# Nanobody mutations at a histidine-centred site

A helical histidine, with leucines, a phenylalanine and a proline-rich loop nearby, marks this site on leucine-rich repeat and calponin homology domain-containing protein 1 from Caerostris darwini. All structures and outcomes here are computed predictions, untested by experiment.

Target sequence: MRRELDKAREEQELISQLREILESRLKLKLPTDLESALNDGVFLCHLANNIRANSVTCIHVPSPTVPKLTVAKCRRNADNFLEACRRLGVPNDLLCSPQDILGEQGGLVRIAITVQELTTQCSKT

Starting nanobody: QVQLVETGGGLVQPGGSLKLSCAASGSISNTLNTGWYRQAPGKQRELVATMNSDGTTYSEDSVKGRFTISRDNAKNTVYLQMNSLKPEDTAVYYCNALIYQGRLIEYWGQGTQVTVSS

In silico complex, binder last:
Amino acid sequence: MRRELDKAREEQELISQLREILESRLKLKLPTDLESALNDGVFLCHLANNIRANSVTCIHVPSPTVPKLTVAKCRRNADNFLEACRRLGVPNDLLCSPQDILGEQGGLVRIAITVQELTTQCSKT
Amino acid sequence: QVQLVETGGGLVQPGGSLKLSCAASGSISNTLNTGWYRQAPGKQRELVATMNSDGTTYSEDSVKGRFTISRDNAKNTVYLQMNSLKPEDTAVYYCNALIYQGRLIEYWGQGTQVTVSS
């Protein structure tokens, strides 16, 4: 019981830190539903480029005429983000999966771990 | 709904300078990224320079040191200062902005022609 409450608290702190990293680096306020905000991969790709310019060279972004990305384009964004993380030194055991980004639930903690490691690697250089 | 309008293109001699402007119909303070792209006849559109929300800029190697992107939030305008122009810079230049409106949406201007020739 108490270990499960401590784990839940730690996970919520990771998610709060993920929001803070994204909002402070991108200078934007994100919606309450962070999982939905991240699942097209666009914010994460731009985070990688904020940390090191040109880390993701192709980002698929909605437009006024095409306001919703296909699943394939969202997956491509997620894959490109994770490859950028790997190149920037995030160890494989701390990388989330594409499904953590694209999924309907449950991926935010793993995304947060990846993003925190990405920012740690940037600060060492 | 945001509209981007480029101005400042024209004909210029090699070695000359031009300053492009991109006026937005609304506030650009909620802009994640803005940039300039160009497209020469028969070629694909290519990136020239970008500026992110914290003011950090990036320029492609072919224009680095010659072109400078800047922004004036009070005027809702993004600029591209182009110096030491070469015939290879001849293209239609497009303004682009990534604006948060409940999600990130990408907007494009209609373009302005830059021609570098003697």

Numbering is sequential along each chain, not by an antibody scheme. Each round mutates the current lead, initially the starting nanobody.

## 1. L32F

L32F replaces CDR1 Leu32, which rests against target Leu26, Leu28 and His46. With it in place, the binder is predicted to far outperform the starting design, and L32F is kept. Phe32 meets the same residues, perhaps filling the space better. Binder Tyr100 gains a hydrogen bond to the target Lys29 backbone, while binder Ser53 loses one to the Leu26 backbone.

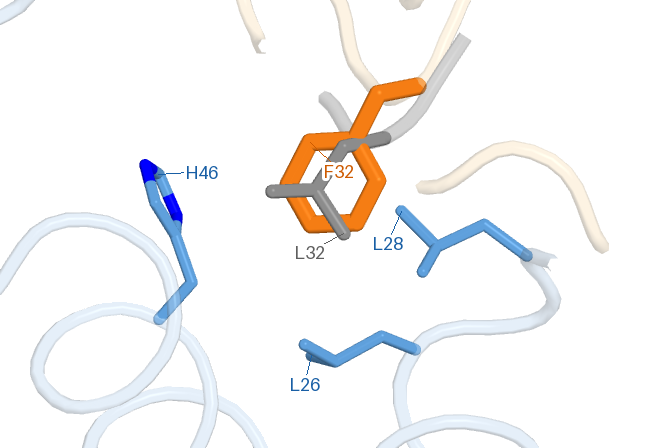
L32F beside target Leu26, Leu28 and His46, with the old side chain gray, the new orange and target residues blue. Throughout, dashed lines are the polar contacts of just the one model drawn; only those that persist from model to model count as bonds in the text.

## 2. Y100R

Y100R replaces CDR3 Tyr100, which contacts target Leu28, Lys29 and Phe43. The binder ends up with much weaker predicted binding. Arg100 retains only Leu28, suggesting that a flexible, charged chain substitutes poorly for a ring on this largely nonpolar patch.

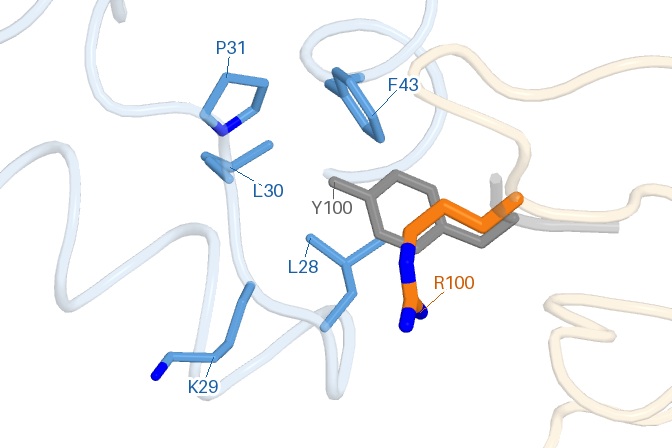
Y100R beside target Leu28, Lys29 and Phe43.

## 3. Y100K

Y100K puts lysine in place of the same tyrosine. For this variant, binding probably deteriorates sharply. No reliable pose emerges, so contacts cannot be read, but the result echoes that for arginine.

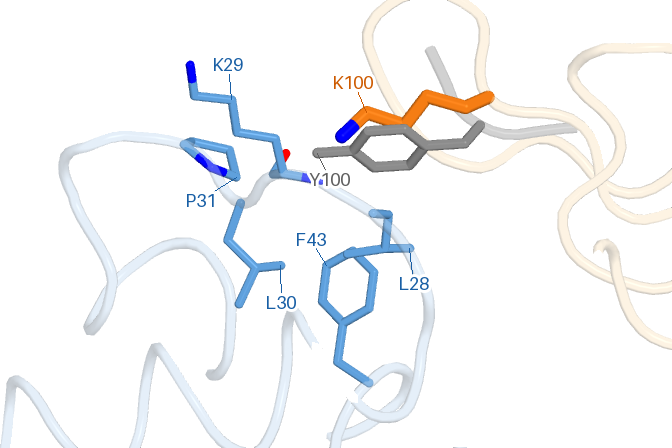
Y100K laid onto the earlier pose, near target Leu28, Lys29 and Phe43.

## 4. N52Y

N52Y replaces CDR2 Asn52, which has no consistent target contact. Engagement with the target likely intensifies, and the variant becomes the current lead. Tyr52 also lacks a stable partner, so contacts do not explain the gain.

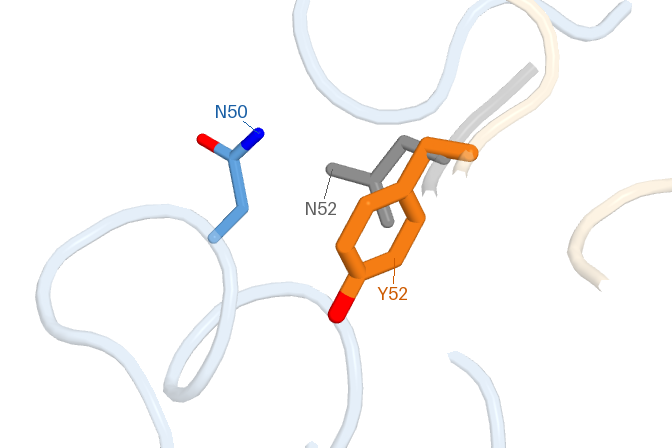
N52Y near target Asn50.

## 5. F32I

F32I removes the binder ring lying against target Leu26, Leu28 and His46. With it in place, the binder is predicted to fall far below the current lead. Ile32 reaches only Leu28, and binder Ile105 loses target Pro64. The smaller, branched side chain may fit poorly in this version of CDR1.

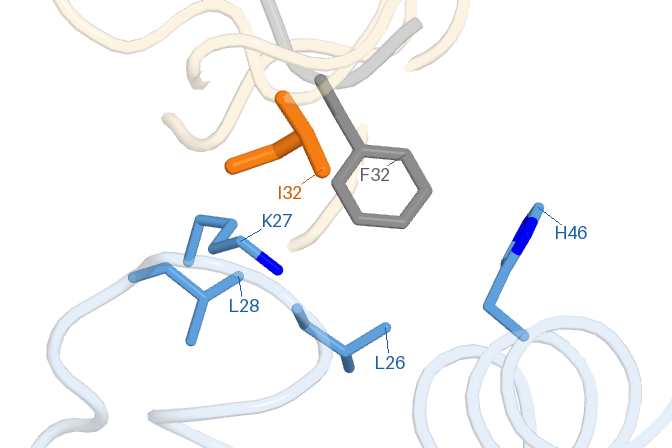
F32I beside target Leu26, Leu28 and His46.

## 6. E106L+Y107F

E106L+Y107F alters two CDR3 residues: Glu106, which touches target Val61 and shares a backbone hydrogen bond with Pro62, and Tyr107, which lies on target Pro64. The binder is expected to end up binding far worse. Its pose is uncertain, and neither mutation can be singled out.

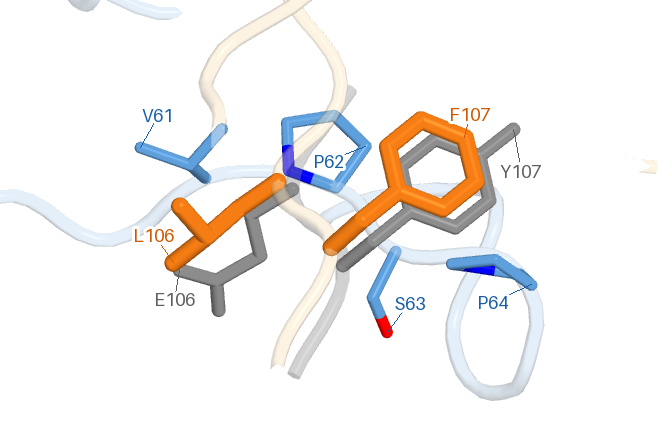
E106L+Y107F beside target Val61 through Pro64.

## 7. N33V

N33V replaces CDR1 Asn33, which only grazes target His46. For this variant, binding probably deteriorates. Val33 makes no lasting contact, binder Leu98 gains target Val61, and binder Glu60 loses a hydrogen bond to target Asn54. These shifts offer no clear cause.

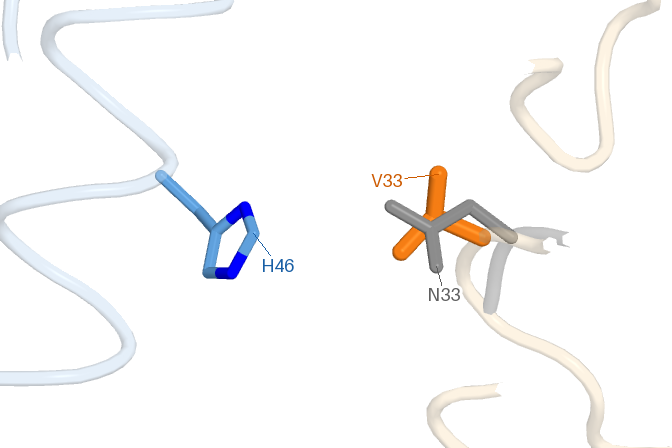
N33V near target His46.

## 8. G102L

G102L adds a side chain at CDR3 Gly102, which brushes target Pro31 and Phe43. Engagement likely fades. Leu102 remains peripheral; binder Arg103 gains hydrogen bonds to target Ser36 and Asn39, while binder Glu60 loses its bond to Asn54. The contacts are inconclusive, though the loop may benefit from glycine's backbone freedom.

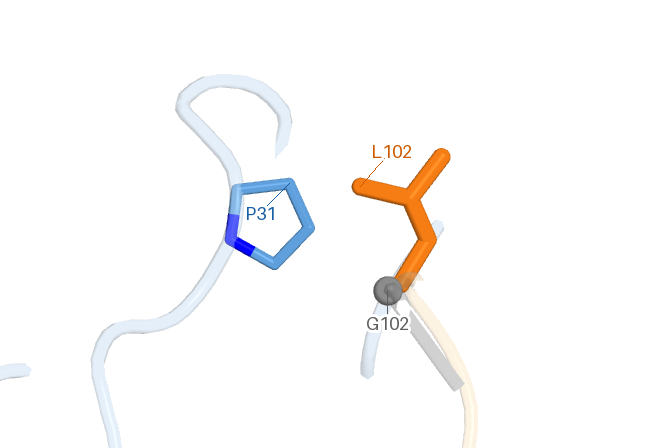
G102L near target Pro31.

## 9. F32I+N33V

F32I+N33V changes both binder Phe32, on target Leu26, Leu28 and His46, and binder Asn33, at the edge of His46. With the pair in place, the binder is predicted to outperform the current lead, and both are kept, although each was unfavorable alone.

Ile32 now holds all three contacts, while Val33 only skims His46. Binder Tyr52 gains packing against target Leu26 and hydrogen bonds to the His46 backbone and side chain. Binder Glu60 and Tyr100 each lose a hydrogen bond, and binder Leu104 loses His46. Together, the two branched residues may reshape CDR1 so that Tyr52 can settle onto the target.

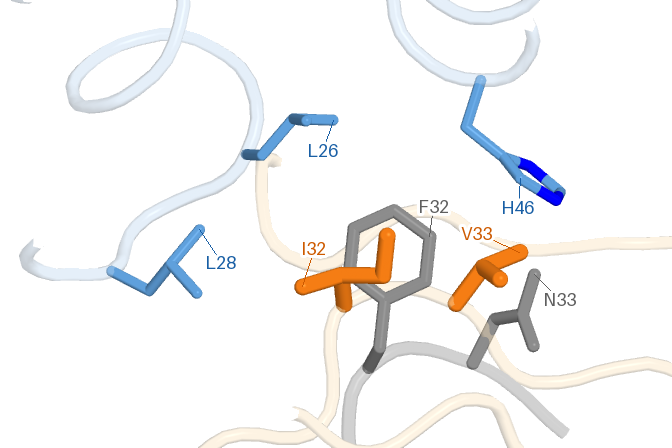
F32I+N33V beside target Leu26, Leu28 and His46.

## 10. Y52D

Y52D replaces binder Tyr52, now hydrogen-bonded to target His46 and nestled against it, Leu26, Asn49 and Asn50. Predicted binding ends up far worse. Asp52 scarcely reaches Asn50, and binder Ile32 loses His46. Aspartate is presumably too short and polar to span this surface.

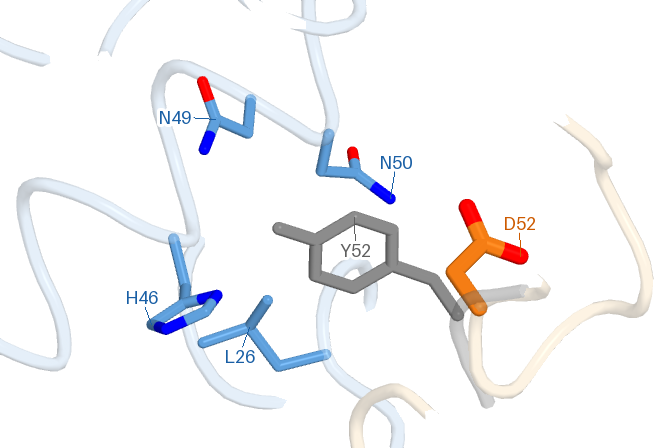
Y52D beside target Leu26, His46, Asn49 and Asn50.

## 11. S53E

S53E replaces CDR2 Ser53, which hydrogen-bonds to the target Leu26 backbone and touches Lys27. For this variant, binding probably persists about unchanged, and the current lead keeps serine. Glu53 retains Lys27 without the hydrogen bond, suggesting that the bond is dispensable or offset by charge attraction.

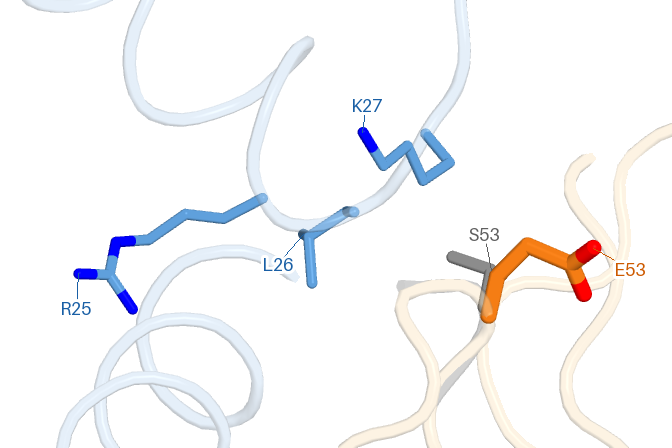
S53E beside target Arg25, Leu26 and Lys27.

## 12. S53P+Y107F

S53P+Y107F changes that same serine and binder Tyr107, which rests on target Pro64. Engagement likely fades steeply. Pro53 meets target Pro62 instead of Leu26 and Lys27, implying a displaced binder, and Phe107 has no stable contact. Proline's rigidity, the missing tyrosine hydroxyl or both could be responsible.

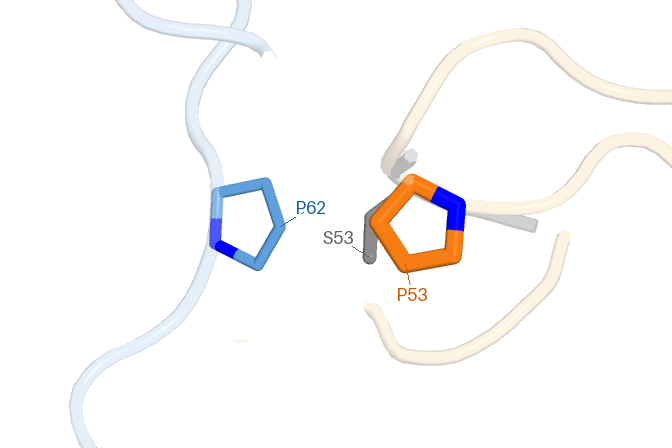
S53P near target Pro62, with the old binder laid onto the new pose.

## 13. Y100H

Y100H shrinks binder Tyr100, which now covers target Leu28, Pro31 and Phe43. With it in place, the binder is predicted to greatly underperform the current lead. His100 keeps Leu28 and hydrogen-bonds to the target Lys29 backbone, but loses Pro31 and Phe43. As with arginine and lysine, the likely deficit is a broad hydrophobic face.

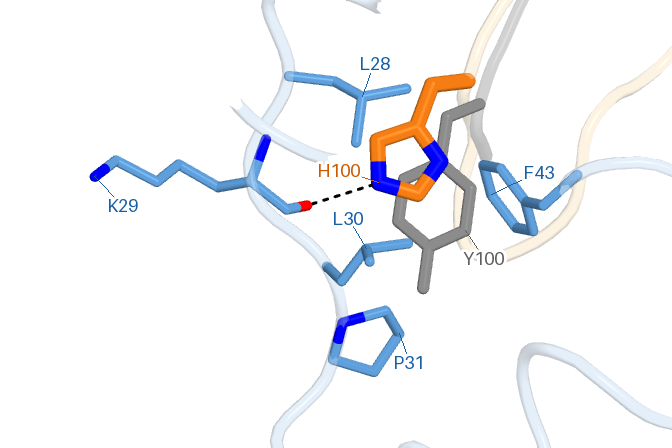
Y100H beside target Leu28, Lys29, Pro31 and Phe43.

## 14. R103Y

R103Y replaces CDR3 Arg103, which forms a salt bridge with target Asp40 and hydrogen bonds with Asn39 and the Ser36 backbone. Modelled binding ends up much worse. Tyr103 turns to target Pro62 and Pro67, bonding to the latter's backbone, which apparently cannot make up for the lost polar network.

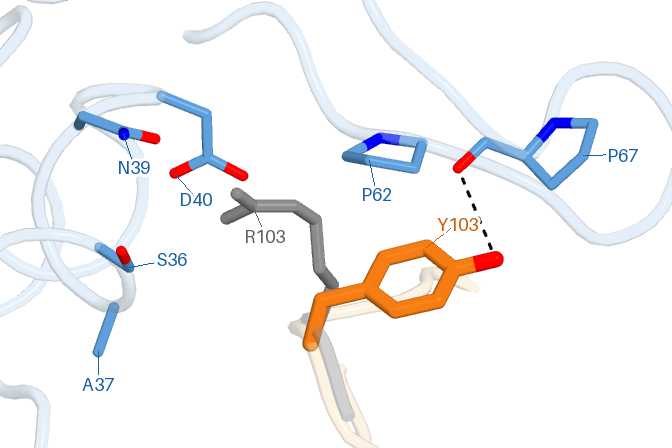
R103Y among target Ser36, Asn39, Asp40, Pro62 and Pro67.

## 15. Y107V

Y107V removes the binder ring resting on target Pro64. For this variant, binding probably deteriorates severely. Val107 finds no steady partner, binder Ile32 loses target His46, and binder Arg103 loses two hydrogen bonds. Aromatic rings stack well on proline, so this contact may steady the wider interface.

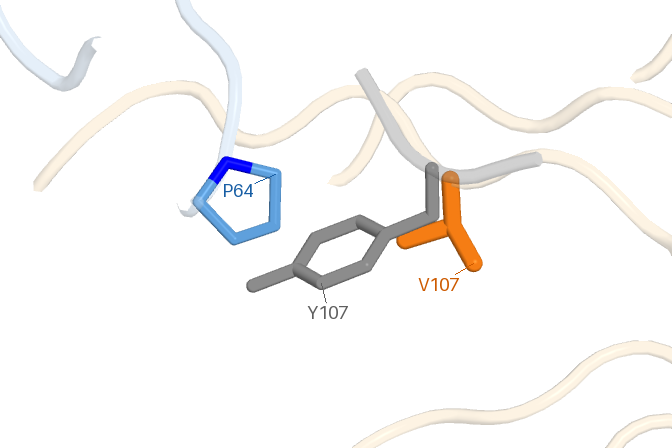
Y107V near target Pro64.

## 16. L98F

L98F enlarges CDR3 Leu98, which sits against target His46 and Val61. Engagement likely fades drastically. The binder adopts a different pose, with Phe98 on target Lys27 and Leu28, suggesting that the original space cannot accommodate the ring.

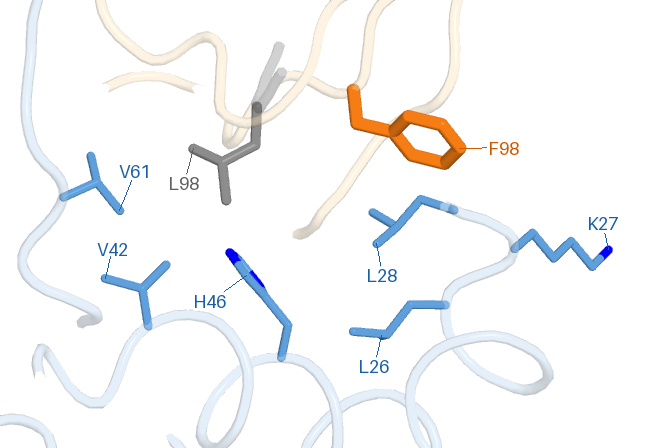
L98F among target Lys27, Leu28, His46 and Val61.

## What the predictions favor

The best design is that of round 9, carrying L32I+N33V+N52Y relative to the start. It is predicted to bind far better than the starting nanobody, through a confidently modelled interface.

Final sequence: QVQLVETGGGLVQPGGSLKLSCAASGSISNTIVTGWYRQAPGKQRELVATMYSDGTTYSEDSVKGRFTISRDNAKNTVYLQMNSLKPEDTAVYYCNALIYQGRLIEYWGQGTQVTVSS

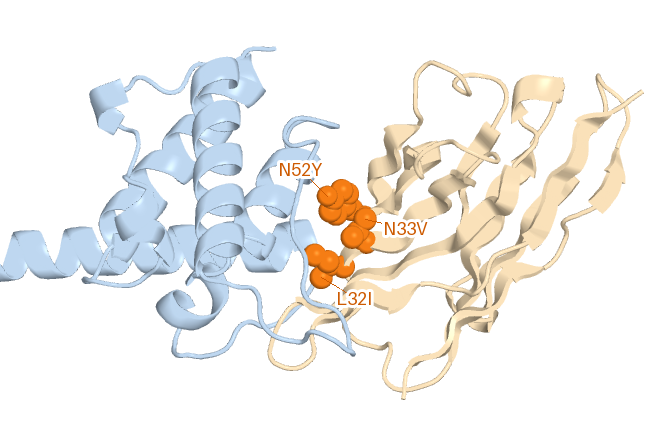
The final complex, with the target pale blue, the binder pale orange and the side chains of L32I+N33V+N52Y as orange spheres.

Around target Leu26, Leu28 and His46, the predictions favor a hydrophobic residue at binder position 32 matched to its neighbor: phenylalanine with Asn33 or, better in the presence of Tyr52, isoleucine with Val33. Binder Tyr52 then supplies both packing and hydrogen bonds at His46. Judging those two CDR1 mutations singly would have missed the combination.

In CDR3, the predictions favor leucine at 98 against target His46 and Val61, tyrosine at 100 over target Leu28, Pro31 and Phe43, arginine at 103 facing target Asp40, and tyrosine at 107 on target Pro64. In CDR2, position 53 tolerates glutamate.

They disfavor charged side chains or a smaller polar ring at binder position 100, aspartate at 52, phenylalanine at 98, leucine at 102, tyrosine at 103 and valine at 107. Both pairs containing Y107F also fare poorly, although its individual effect remains unknown.